# A nanobody on the edge of a C2 domain

The surface this nanobody covers has two parts: a strand at the target's N-terminus, and a nearby hydrophobic patch around a short helix. The target is a C2 domain-containing protein from Strongyloidea. All structures and binding outcomes here are computational estimates, and none has been measured.

Target sequence: MSHTIEISIAISDLAGVEHLARVNCVLWQNDTESEKNWRHLGTTNAAVVINRSVDFEDKISFKYVFEKAQLIKIDICRLHDGETASGSDDVVGSCIFKVDELIGSFGLQLRRSLL

Starting nanobody: QVQLQESGGGLVAAGGSLRLSCAASGNVFSIRAIGWYRQAPGKERELVASIIGSRIRIYADSVKGRFTISRDNAKNTVYLAMASLKPEDTAVYYCAATLRGPPPESSFTAEGVNYWGQGTQVTVSS

In silico complex, binder last:
Amino acid sequence: MSHTIEISIAISDLAGVEHLARVNCVLWQNDTESEKNWRHLGTTNAAVVINRSVDFEDKISFKYVFEKAQLIKIDICRLHDGETASGSDDVVGSCIFKVDELIGSFGLQLRRSLL
Amino acid sequence: QVQLQESGGGLVAAGGSLRLSCAASGNVFSIRAIGWYRQAPGKERELVASIIGSRIRIYADSVKGRFTISRDNAKNTVYLAMASLKPEDTAVYYCAATLRGPPPESSFTAEGVNYWGQGTQVTVSS
Repeated sequence: MSHTIEISIAISDLAGVEHLARVNCVLWQNDTESEKNWRHLGTTNAAVVINRSVDFEDKISFKYVFEKAQLIKIDICRLHDGETASGSDDVVGSCIFKVDELIGSFGLQLRRSLL
Repeated sequence: QVQLQESGGGLVAAGGSLRLSCAASGNVFSIRAIGWYRQAPGKERELVASIIGSRIRIYADSVKGRFTISRDNAKNTVYLAMASLKPEDTAVYYCAATLRGPPPESSFTAEGVNYWGQGTQVTVSS
């Protein structure tokens, strides 16, 4: 049995970027617990940071397999003048979570400290 | 105490569309997830789609791209928009709610459901 998960991303209390900075998220998937191999999963639209917060319009989909360790990494990337979207250039924060944690979390929100 | 009321089922030709609605009432603030399961004759109930909070949607792969789940928080109503219907989609469709609390391992299976609606028949003719 396999299912598809579709998520949307919002960030609050984002530190280390100026008012009205443009950011996007780059998502990576790792289906192997013993290796640090990250495969590009998707990249969100660029959005403007207001009140240290941003809500992205793009939704990201990925396969979910019961009882398999699946990790997602989200990199928050700051975009500079003339940039549209990038894969990993100016990362201002990052988090990693297990897909099982996302689905099982109370309140259905993940709160992660960014580096 | 949560009550779930489905509507919108019926008979439709293959390739057609339907929209199911599930209105939730009672202690709706206790709800973690609302979704749809279906049961064809002689089969077990299977997850079709669920919306968990406001940002997580899960779909059975057999319906991804054809079905869309959405929620209207002001009306406490969850919708299943069903397009490109196939005879294989024929089943009784049940609205299902899962409560807030320690997450059970089987929140996707029928065993993790706390409340069921009464079901609405969807029949897709060939």

Numbering runs sequentially along each chain rather than following an antibody scheme. Mutations are always in the binder, and each trial is built on and compared with the best design so far.

At the start, the binder's CDR2 region pairs with the target's strand through backbone hydrogen bonds, while CDR1 and CDR3 reach the helix and surrounding loops.

## CDR2 and the strand edge

Trial 1 makes Y59W, which ranks far lower. The binder's Y59 forms a backbone hydrogen bond with the target's T4, and with tryptophan there is no reliable model of the complex. Tryptophan has the same backbone groups, so its larger ring may be what fails to fit.

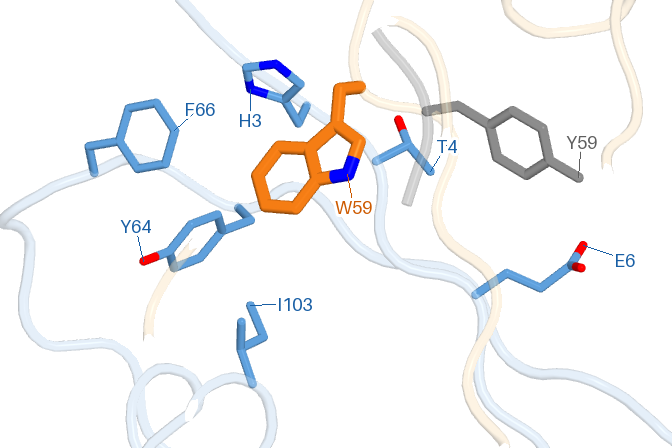
Y59W on the earlier pose near target H3, T4 and Y64, with the old side chain gray, the new one orange and target residues blue. The close-ups each come from a single predicted structure, whose polar contacts are dashed; the description keeps to bonds found in a majority of the models.

In trial 2, S54D is computed to be favorable and is carried forward. Neither serine nor aspartate makes a consistent contact with the target from this CDR2 position, so the contacts do not explain the gain.

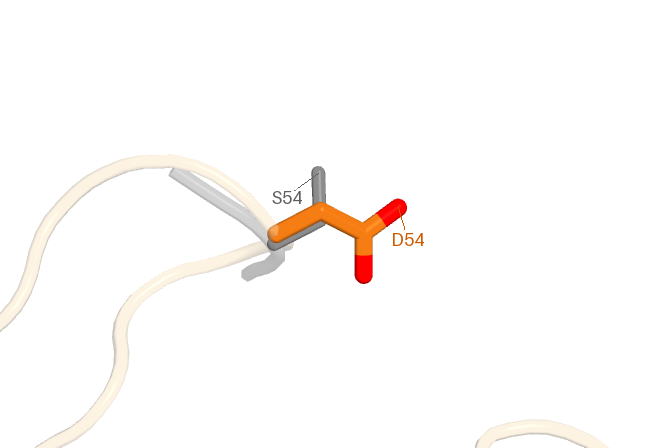
S54D, with no target residue close enough to draw.

Trial 3 combines R32H, I56Y and R57Y, and ranks much lower. Beforehand, the binder's R32 in CDR1 hydrogen-bonds to the backbone of target I103, its I56 rests against target I7 and L102, and its R57 pairs backbones with target E6. The variant has no dependable placement. Histidine may be too short or the tyrosines too bulky, but the effects cannot be separated.

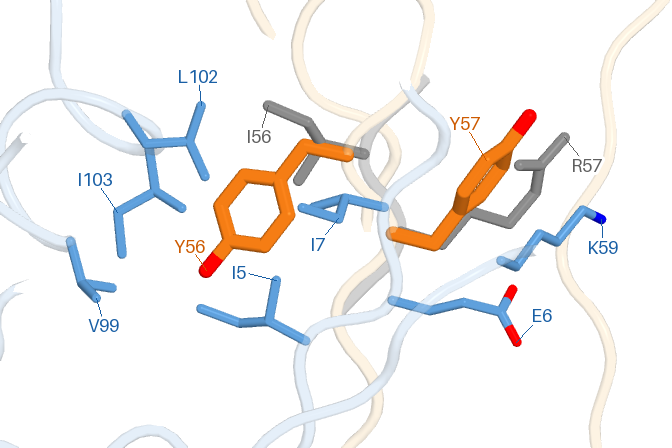
I56Y and R57Y on the earlier pose, near target E6, I7, K59 and L102.

I58A with G101Q, trial 4, is computed to be strongly unfavorable. The binder's I58 lies against target H3 and I5, while its G101 in CDR3 only grazes target F106. No convincing complex emerges afterward. Alanine could leave a gap beside the strand, or glutamine could restrict a loop that needs glycine's flexibility.

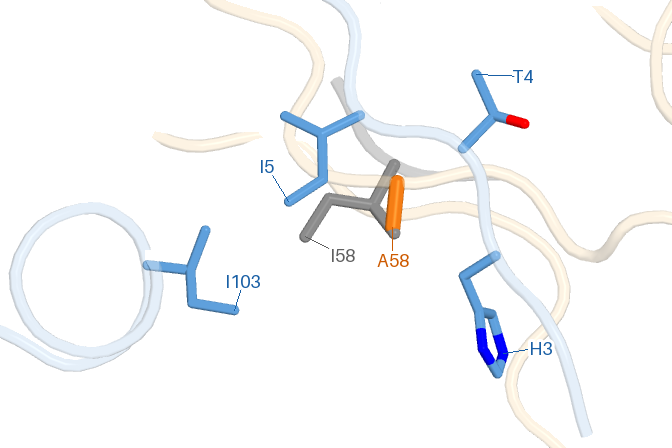
I58A on the earlier pose, beside target H3, T4, I5 and I103.

Trial 5 pairs G53N with Y59R and also ranks far lower, with no trustworthy pose. The binder's G53 has no regular target contact, though glycine may help CDR2 turn. Arginine replaces the ring at binder position 59, where the backbone meets target T4. Either mutation could be responsible.

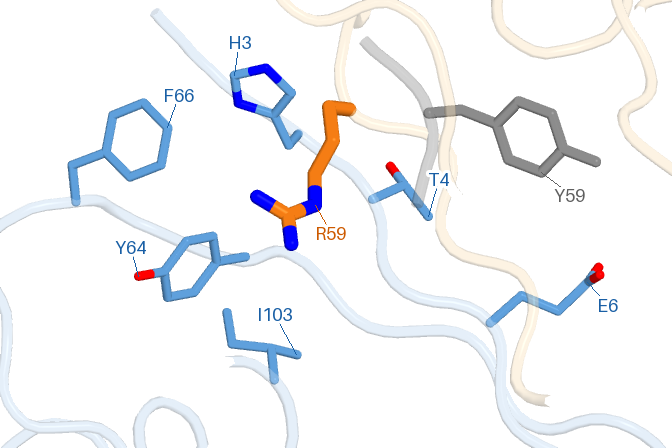
Y59R on the earlier pose, near target H3, T4, E6 and Y64.

R55Y ranks lower in trial 6. The binder's R55 makes both a backbone and a side-chain hydrogen bond with target S8, plus a salt bridge to the target's D55. Tyrosine keeps the backbone bond and lies against target S8 and A10, but loses the other two interactions. Packing apparently does not make up for them.

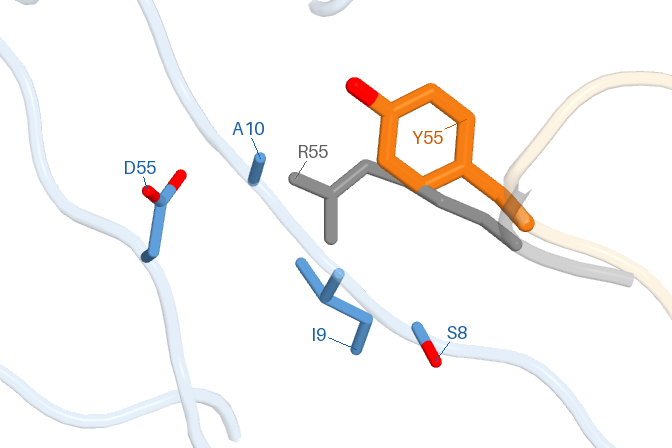
R55Y beside target S8, I9, A10 and D55.

## CDR3 and the helix patch

Trial 7 brings F29S in CDR1 together with E105G and A110P in CDR3. The set is computed to be favorable, and all three are kept. None of these positions touches the target consistently, before or after. Glycine and proline may alter the shapes CDR3 prefers, but no single mutation can take the credit.

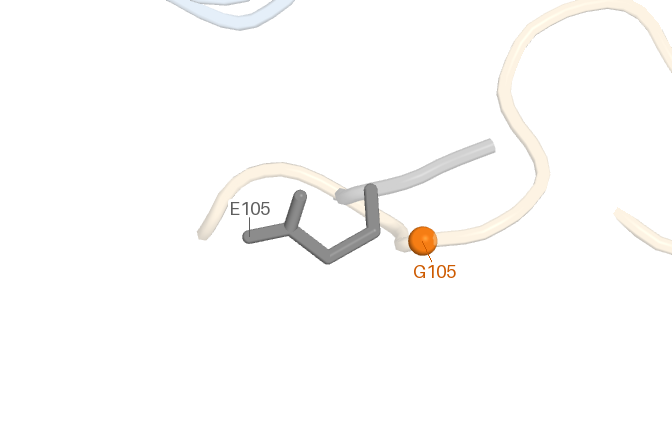
E105G, with no target residue near enough to show.

With I52Q, Y59L and F108Y, trial 8 ranks much lower and yields no credible pose. The binder's I52 and F108 both press against target I103, so glutamine and tyrosine bring polar groups to a hydrophobic contact, which may be costly. Leucine also removes the binder's Y59 ring next to the backbone bond with target T4, so the cause stays open.

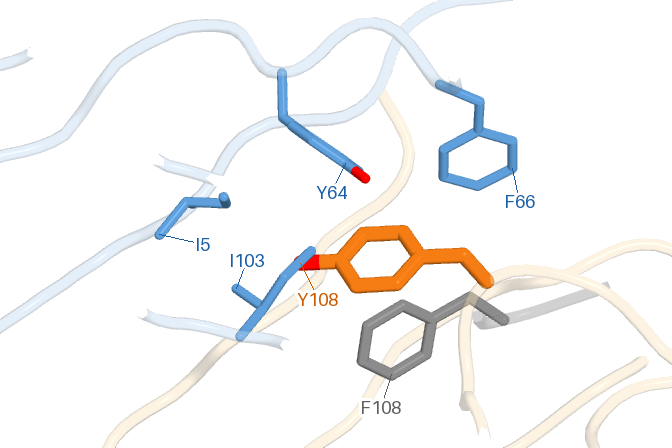
F108Y on the earlier pose, among target I5, Y64, F66 and I103.

Trial 9, R55F with R100L, is computed to be highly unfavorable. Phenylalanine keeps the backbone bond to target S8 and packs there, but gives up the side-chain hydrogen bond and the salt bridge to target D55. In CDR3, the binder's R100 rests on target F106, whereas leucine only brushes target G107 and L108. Both losses may contribute.

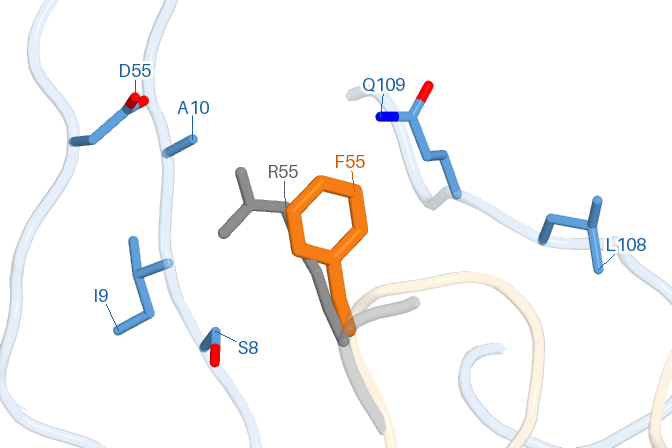
R55F with target S8, I9, A10 and D55 nearby.

S107L alone, in trial 10, leaves the ranking essentially unchanged and is not kept. Leucine reaches target I103 where serine had no steady partner. The binder's R32 gains a hydrogen bond to the backbone of target G104, and its F108 picks up target H3 and Y64, while its I58 loses target I5. Extra contacts need not improve predicted binding.

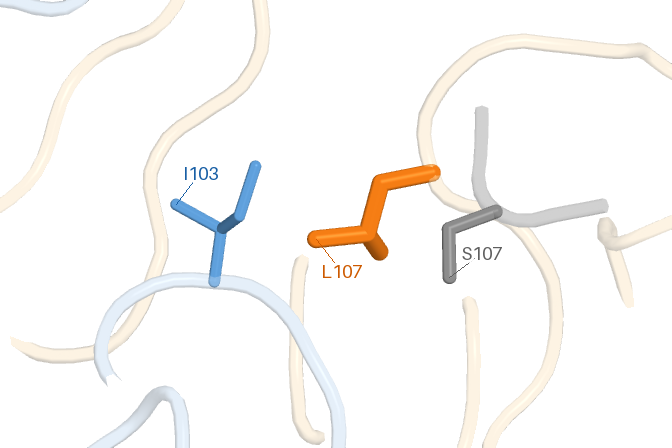
S107L next to target I103, with the old binder laid onto the new pose.

Trial 11 tries S107L alongside P102S. This pair ranks higher and is carried forward. Neither position holds a steady contact, but the binder's P104 now settles against target D100, I103 and G104. The binder's R57 also moves clear of the like-charged target K59, while its I56 and I58 lose target I7 and H3, respectively. Since S107L alone is neutral, P102S appears to make the difference in this pairing, perhaps by letting CDR3 relax onto the helix.

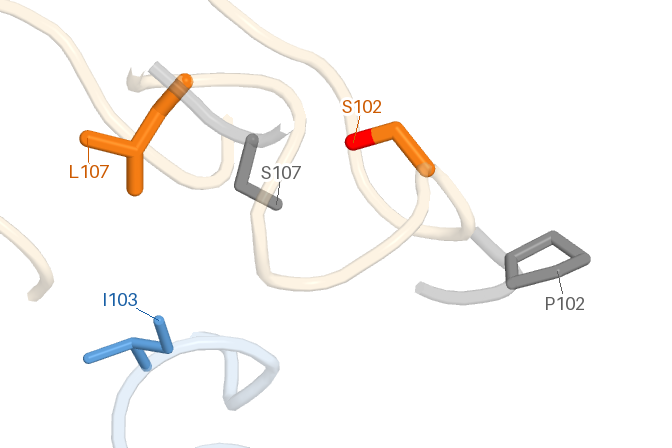
P102S and S107L near target I103, with the old binder laid onto the new pose.

## Side chains along the strand and the patch

In trial 12, R57W with F108L is computed to be unfavorable. Tryptophan retains the backbone bond to target E6 and spreads across target E6, I7, S8 and K59. Leucine at binder position 108 keeps target Y64 and adds F66, but loses H3 and I103. The binder's D61 also loses its backbone bond to target S2. Losing the phenylalanine ring may outweigh the new packing, though neither mutation is tested alone.

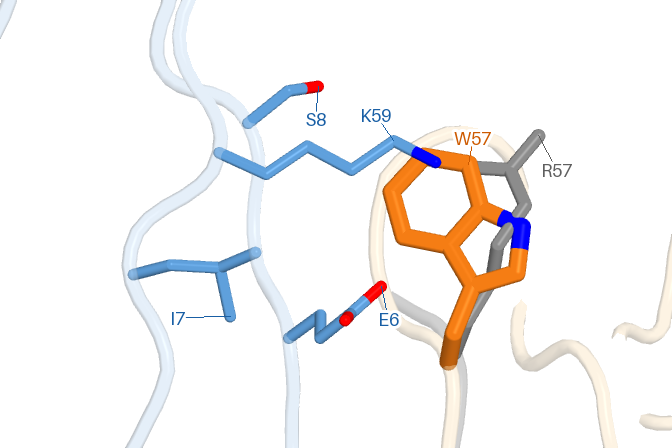
R57W beside target E6, I7, S8 and K59.

Trial 13 makes R55N, and the design ranks lower. Asparagine keeps the backbone pairing with target S8 and hydrogen-bonds to that residue's backbone, but offers no charge to target D55. The binder's R57 gains a salt bridge to target E6 and a hydrogen bond to S8, yet sits near target K59 again, and the binder's R32 loses its bond to target I103. As with tyrosine, the missing salt bridge is a plausible cause.

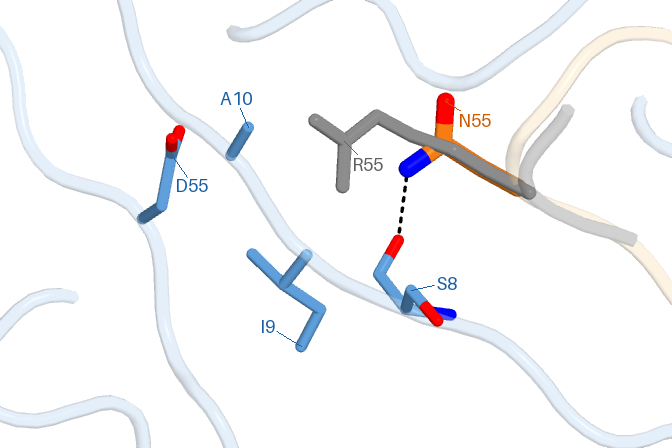
R55N near target S8, I9, A10 and D55.

R55M and P104L together rank lower in trial 14. Methionine preserves the backbone bond and lies along target S8 and I9, without the side-chain hydrogen bond or salt bridge. The binder's R57 shifts as it does with asparagine. Leucine in CDR3 still touches target D100 and I103 but loses G104. The result fits the other uncharged replacements of R55, although P104L may share the cost.

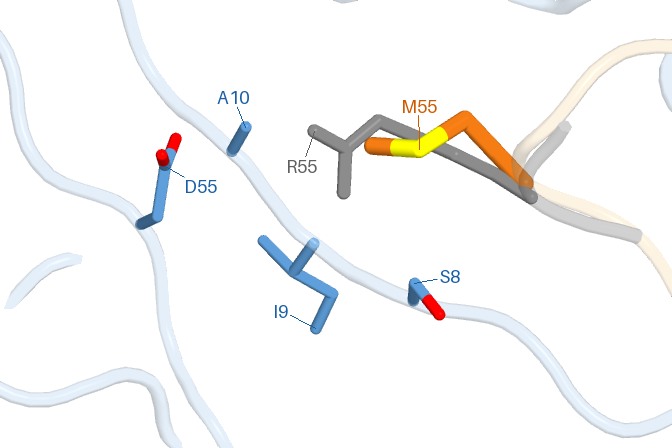
R55M alongside target S8, I9, A10 and D55.

Trial 15, F108K, is computed to be strongly unfavorable. The binder's F108 nestles among target H3, Y64 and I103, and with lysine the complex cannot be modelled reliably. A flexible, charged side chain probably suits this largely aromatic and hydrophobic patch poorly.

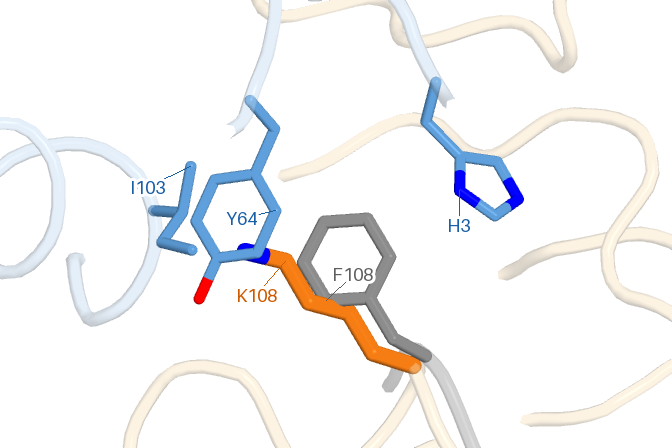
F108K on the earlier pose, among target H3, Y64 and I103.

## The whole complex

The best design overall comes from trial 11 and carries F29S, S54D, P102S, E105G, S107L and A110P. It ranks far higher than the start, with moderate confidence in its predicted interface.

Its sequence: QVQLQESGGGLVAAGGSLRLSCAASGNVSSIRAIGWYRQAPGKERELVASIIGDRIRIYADSVKGRFTISRDNAKNTVYLAMASLKPEDTAVYYCAATLRGSPPGSLFTPEGVNYWGQGTQVTVSS

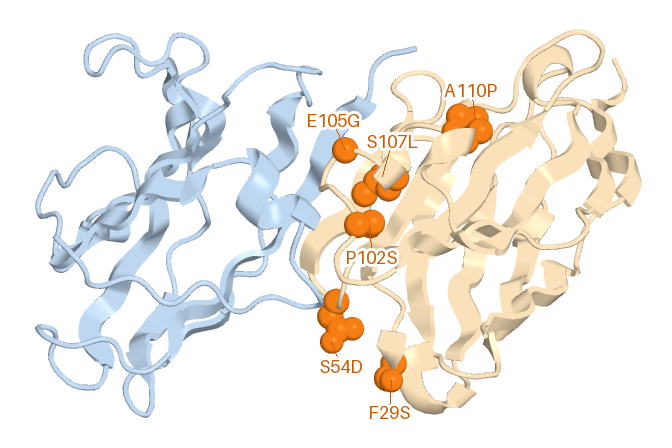
The final complex, with the target pale blue, the binder pale orange and side chains that differ from the start as orange spheres.

## What this target wants

Along the strand, the predictions favor backbone pairing from binder R55, R57 and Y59 to target S8, E6 and T4. They prefer arginine at binder position 55, where it can reach the target's D55. Tyrosine looks safest at 59, although only tryptophan is tried there alone. The framework adds salt bridges from binder D61 to target K63 and from binder K64 to target E6, both untested by mutation.

Around the helix, the modelled interface uses hydrophobic side chains: binder I52, P104 and F108 on target I103, and binder I56 on target L102. Long arginines complete it, with binder R32 reaching the backbone of target I103 and binder R100 resting on target F106. Of these positions, only 108 is tested alone.

The predictions argue against removing the positive charge at binder position 55, putting tryptophan at 59, or placing lysine at 108. They favor preserving those contacts and exploring nearby loops, since every mutation carried forward lies at a position with no steady contact of its own.